# Varying a minibinder against a bacterial isomerase

Our target is the bacterial enzyme (4S)-4-hydroxy-5-phosphonooxypentane-2,3-dione isomerase.

Here is its sequence: MIAKWIKVRIKPEQRQRFLDAIGVDALGSERDEPGCARFNVLQDVEDENIYYFYEVYADEDAVAAHRAAPHYAVWRAVSDTLDGPVERIECRSVFPADPAYWISG

And here is the 93-residue minibinder we start from: MSEAEKKEAIKKKVLKMFDKQLVLLRKKLKDLEDDDDLSDDEKELINELKQLIGATEYVRNMIIADGIDALSGNFIENLGDALGKAFIKIMAQ

Every structure and outcome that follows is a computational prediction, and none has been checked by experiment.

## Binder helix 3 and the target's R17 and D20

We begin with A82S, in the binder's third helix. As far as predicted binding goes, this change is highly beneficial. The alanine only grazes the target's R17, A77 and V78, whereas serine makes a hydrogen bond to R17. The binder's L79 loses its contact with target A21, but a hydroxyl that engages the arginine while adding little bulk seems to be worth more. This variant becomes our template, the best design so far, on which the next change is made.

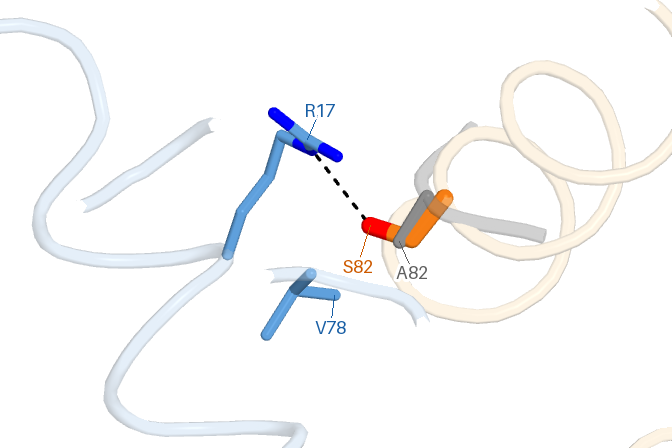
A82S beside target R17 and V78, with the old side chain in gray, the new one in orange and the target's residues in blue. Throughout, dashed lines are the polar contacts of just the one model drawn; the text follows the consensus of the predictions, so the two can differ.

One turn along the helix, we have K85R. Modelled binding after this change improves. Both side chains sit near the like charge of target R17, but arginine also packs against it. Flat guanidinium groups can stack despite their shared charge, which may be what helps here. K85R joins the template.

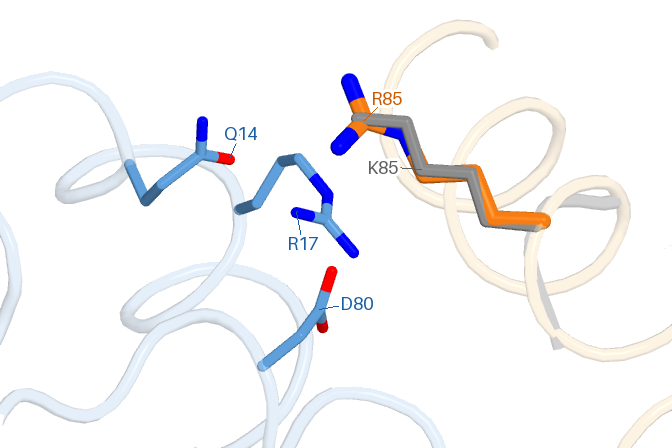
K85R on the binder, with target Q14, R17 and D80.

When L79Q is applied, the hold on the target should weaken. In the template, leucine rests against target D20 and V24; glutamine only skims target D20, A21 and V74. The binder's L71, S72 and N78 pick up contacts elsewhere, but these apparently cannot repay the loss of nonpolar packing. We keep leucine.

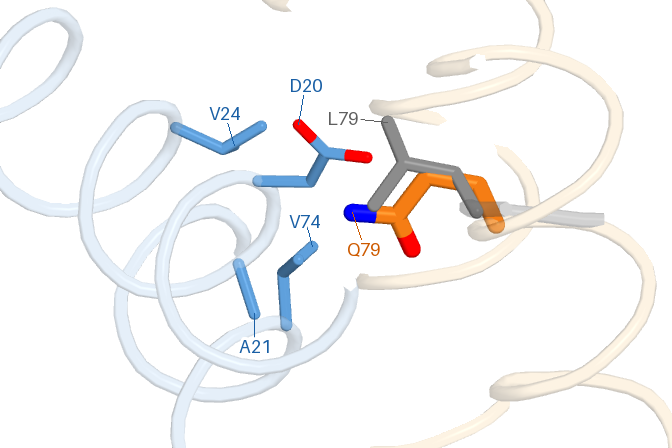
L79Q among target residues D20, A21, V24 and V74.

If R85N is made, binding is likely to be poorer. Where arginine lies against target R17, asparagine hardly meets it. The like charge is gone, but the shorter side chain probably lacks the reach to make a useful contact. Arginine stays.

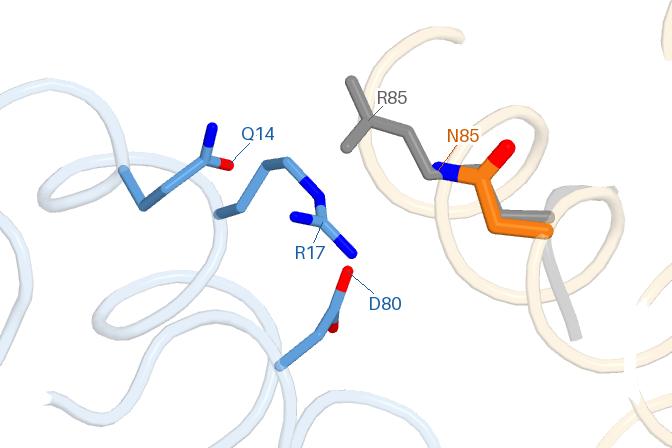
R85N, shown with the target's Q14, R17 and D80.

## Binder helix 2 and the surface around target V74

The next round makes three changes at once, A55I/Y58F/S82Y: predicted binding is far down against the template. Beforehand, the binder's A55 nestles against target A73 and V74. Its Y58 lies on target V24, P70 and H71 and hydrogen-bonds to R31 and D32, while its S82 bonds to target R17. Afterwards, the binder cannot be placed reliably at all. Added bulk or lost hydrogen bonds could be responsible, and we cannot single out one change. None is kept.

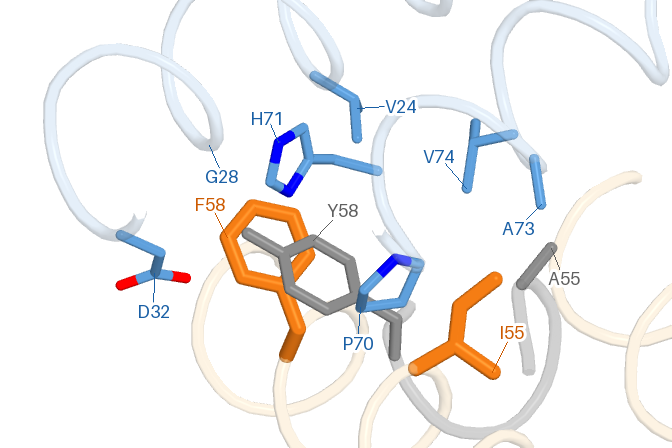
Y58F and A55I, with target V24, G28, D32, P70, H71, A73 and V74.

Now take A55Q by itself, and the computed affinity falls steeply. Alanine's methyl group fits against target A73 and V74, but with glutamine there is no trustworthy bound arrangement to inspect. My reading is that the helices approach too closely here for a long, polar side chain. The template stands.

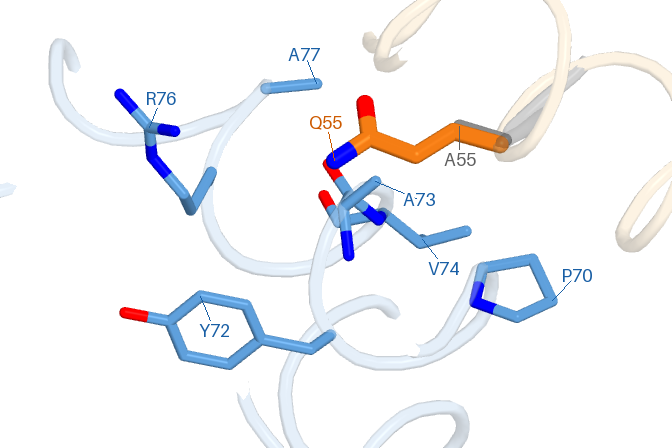
A55Q laid onto the earlier design's pose, with target P70, Y72, A73, V74, R76 and A77.

What about A55V? For predicted binding, it is severely detrimental. Again the snug fit against target A73 and V74 gives way to an uncertain placement. Valine is nonpolar, so size looks like the shared problem, and its branching is also less suited to a helix. We stay with alanine.

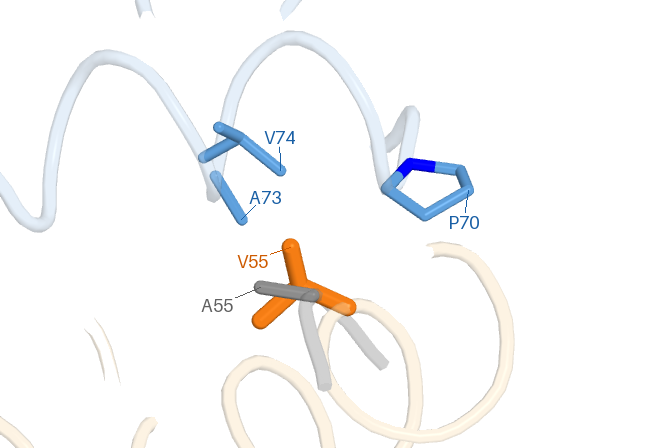
A55V next to the target's P70, A73 and V74.

## Along the face of binder helix 3

After N78Y, modelled binding deteriorates sharply. The template's asparagine hydrogen-bonds to target D20, while the tyrosine variant has no dependable position on the target. Plausibly the ring is too large for a site where a short polar group meets the carboxylate. We set it aside.

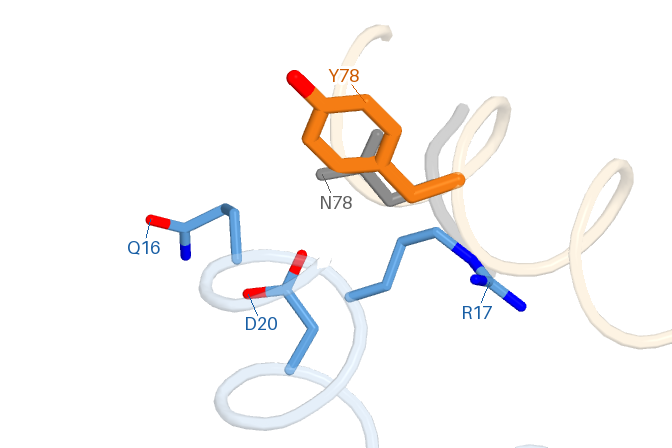
N78Y, with target residues Q16, R17 and D20.

When N78S is applied instead, the interaction should strengthen. Serine keeps the hydrogen bond to target D20 and also settles closely against that residue. Tyrosine has a hydroxyl too, so the advantage seems to lie in offering the donor on a compact side chain. We carry N78S forward.

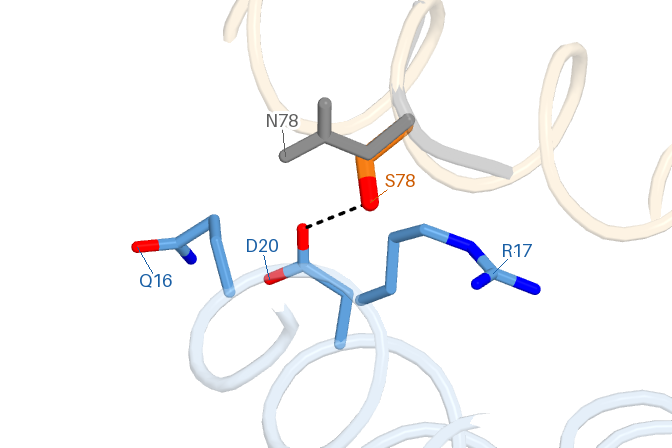
N78S beside the target's Q16, R17 and D20.

If we make A86S, binding is likely to be much poorer. Alanine has just a glancing contact with target A77, yet with serine the predicted complex becomes unreliable. So slight a contact does not explain so large a loss. Position 86 remains alanine.

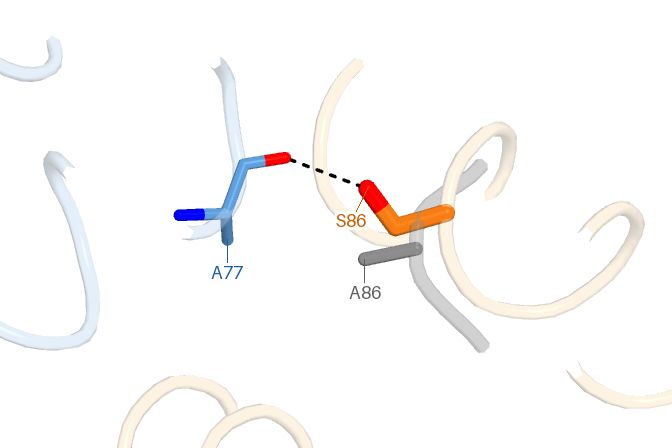
A86S on the binder, with target A77.

Next, R85L: expected binding is down relative to the template. By now the binder's R85 both leans on target R17 and forms a salt bridge with target D80. Leucine scarcely reaches R17 and has no charge to offer. The binder's K89 takes up a bridge to target D80, seemingly without making up the difference, and we retain arginine.

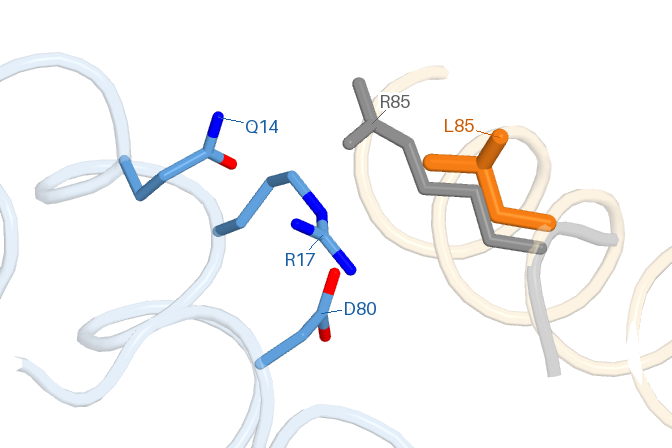
R85L near target Q14, R17 and D80.

## Around target V24, and away from the interface

With V59L, in helix 2, the predicted affinity slips. Valine sits against target V74. Leucine keeps that contact and extends to target V24, but the binder's M62 loses its own contact with V24. The larger residue may simply be crowding out a well-placed neighbour, so a new contact need not be a net gain. Valine stays.

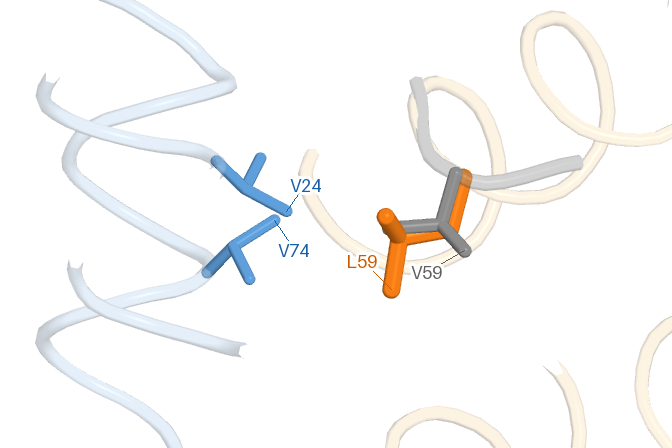
V59L, with the target's V24 and V74.

This round combines I68K/F75Q/D81E. As far as modelled binding goes, the set is beneficial. Binder position 68, in a loop, has no lasting contact with the target before or after. At 75, phenylalanine touches target D20 and V24, and glutamine retains only D20. At 81, aspartate's salt bridge to target R17 gives way to packing by glutamate against the same residue.

Those contacts do not readily explain the gain. A polar glutamine might suit the acidic surroundings of target D20, but no variant separates the three changes, so they share the credit and enter the template together.

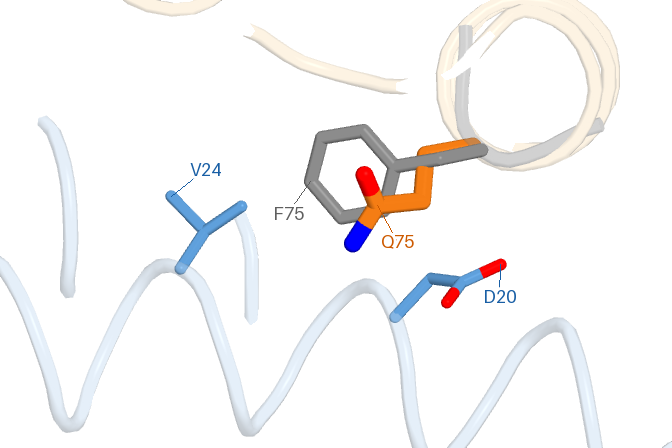
F75Q beside target D20 and V24.

After A4E, computed binding remains comparable. This position is in the binder's first helix, and neither alanine nor glutamate makes a steady contact with the target, which presumably is why the added charge matters so little. The template is unchanged.

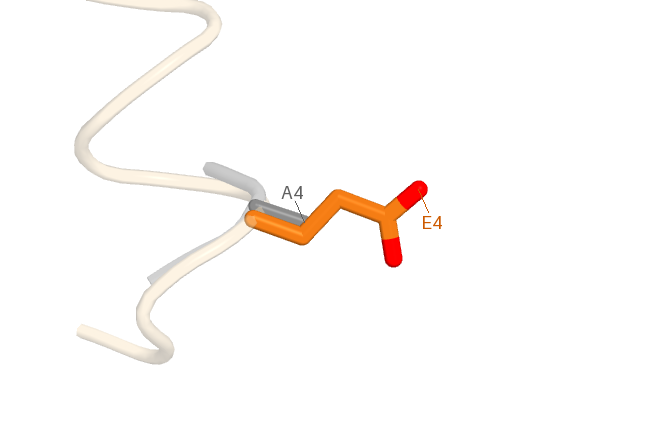
A4E on the binder, with no target residue close enough to be drawn.

## Binder helix 2 and target residues P70 to R76

When Y58H is applied, binding should persist at about the same strength. Histidine still lies against target P70 and H71, but gives up tyrosine's contact with target V24 and its hydrogen bonds to R31 and D32. That suggests a ring against P70 and H71 may matter more than those bonds do. With no clear gain, we keep tyrosine.

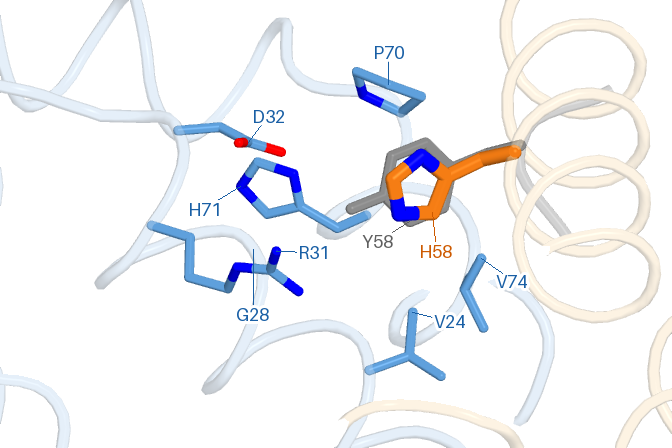
Y58H among target V24, G28, R31, D32, P70, H71 and V74.

If Q51D is made, binding is likely to be comparable. Glutamine only brushes target A73 and R76, while aspartate forms a salt bridge with R76. An ion pair at the rim of an interface often gains little over leaving both charges in water, and that may be the case here. The change is not carried forward.

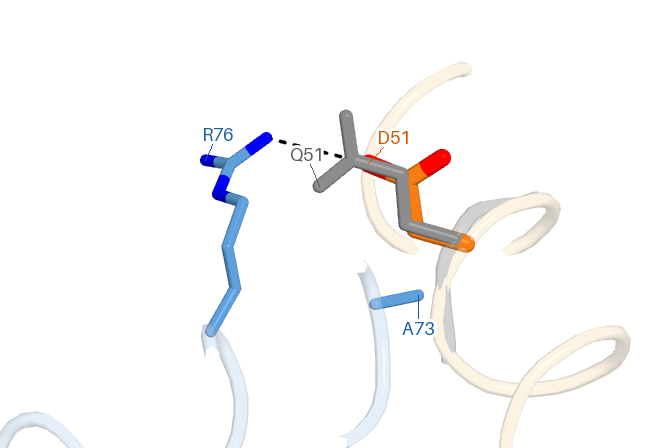
Q51D, with target residues A73 and R76.

## Opposite the target's R17, A73 and D80

Now R85E on the binder: predicted binding is down from the template. Arginine's packing against target R17 and its salt bridge to target D80 both disappear, and glutamate puts a negative charge near that aspartate. The binder's E81 also loses its contact with target R17. Repulsion and lost packing probably both contribute, so arginine remains.

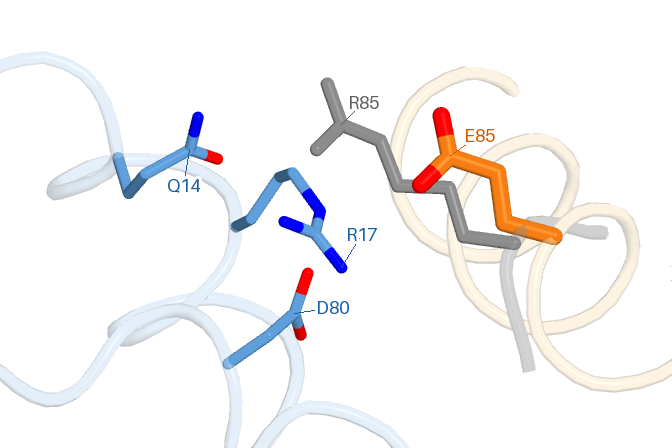
R85E alongside the target's Q14, R17 and D80.

Where A55H is made, the expected affinity drops a long way. A ring replaces the methyl group that meets target A73 and V74, and no well-defined complex emerges. Glutamine, valine and histidine differ widely in chemistry, so lack of room is the simplest explanation for all three. We keep alanine.

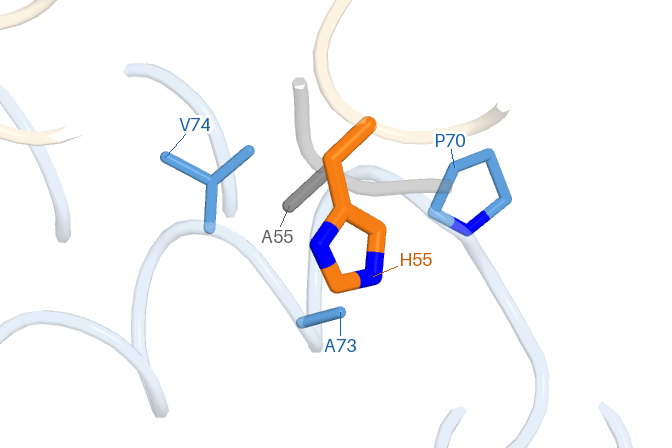
A55H, with target P70, A73 and V74.

And S82K? For computed binding, it is strongly detrimental. Serine hydrogen-bonds to target R17, whereas with lysine the binder's placement is uncertain. A long, positive side chain beside that arginine would plausibly bring both crowding and repulsion to a site that accommodates alanine and serine. Serine stays.

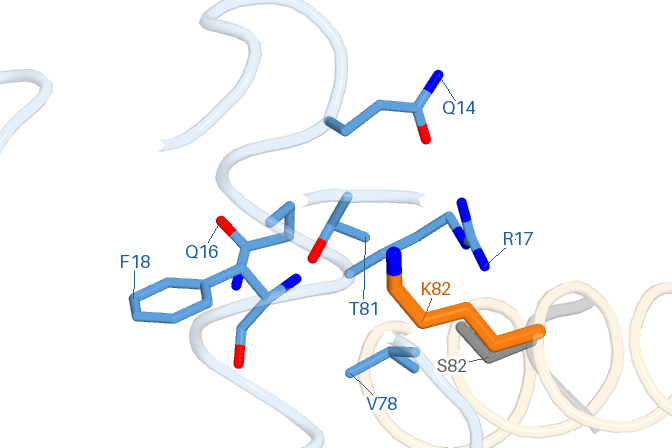
S82K laid onto the earlier design's pose, with target Q14, Q16, R17, F18, V78 and T81.

## The interface as a whole

The best design of the series carries I68K/F75Q/N78S/D81E/A82S/K85R. It is predicted to bind far better than the starting design, and its interface is modelled with confidence.

Here is its sequence: MSEAEKKEAIKKKVLKMFDKQLVLLRKKLKDLEDDDDLSDDEKELINELKQLIGATEYVRNMIIADGKDALSGNQIESLGESLGRAFIKIMAQ

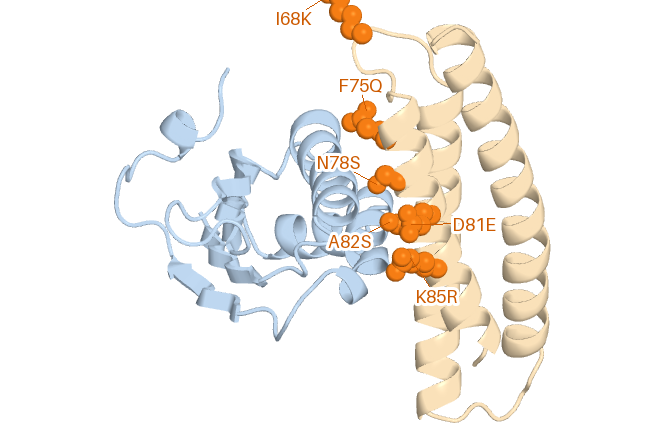
The whole final complex, with the target in pale blue, the binder in pale orange and the side chains that differ from the start as orange spheres.

So what does this target want? On binder helix 3, the predictions favor small hydrogen-bonding side chains: serine at 78 for target D20, and serine at 82 for target R17. They favor nonpolar leucine at 79, against target D20 and V24. At 85 they prefer arginine, which reaches both R17 and D80 on the target, over lysine, asparagine, leucine or glutamate. The binder's Q75 and E81 also line this face, but are supported only as a set with its K68.

On binder helix 2, the predictions favor a close fit, with alanine at 55 against target A73 and V74, and valine at 59 leaving the binder's M62 in touch with target V24. At 58, either tyrosine or histidine supplies a ring for target P70 and H71.

Above all, they warn against anything larger than alanine at binder position 55, bulky residues at 78 or 82, and even the small step from alanine to serine at 86.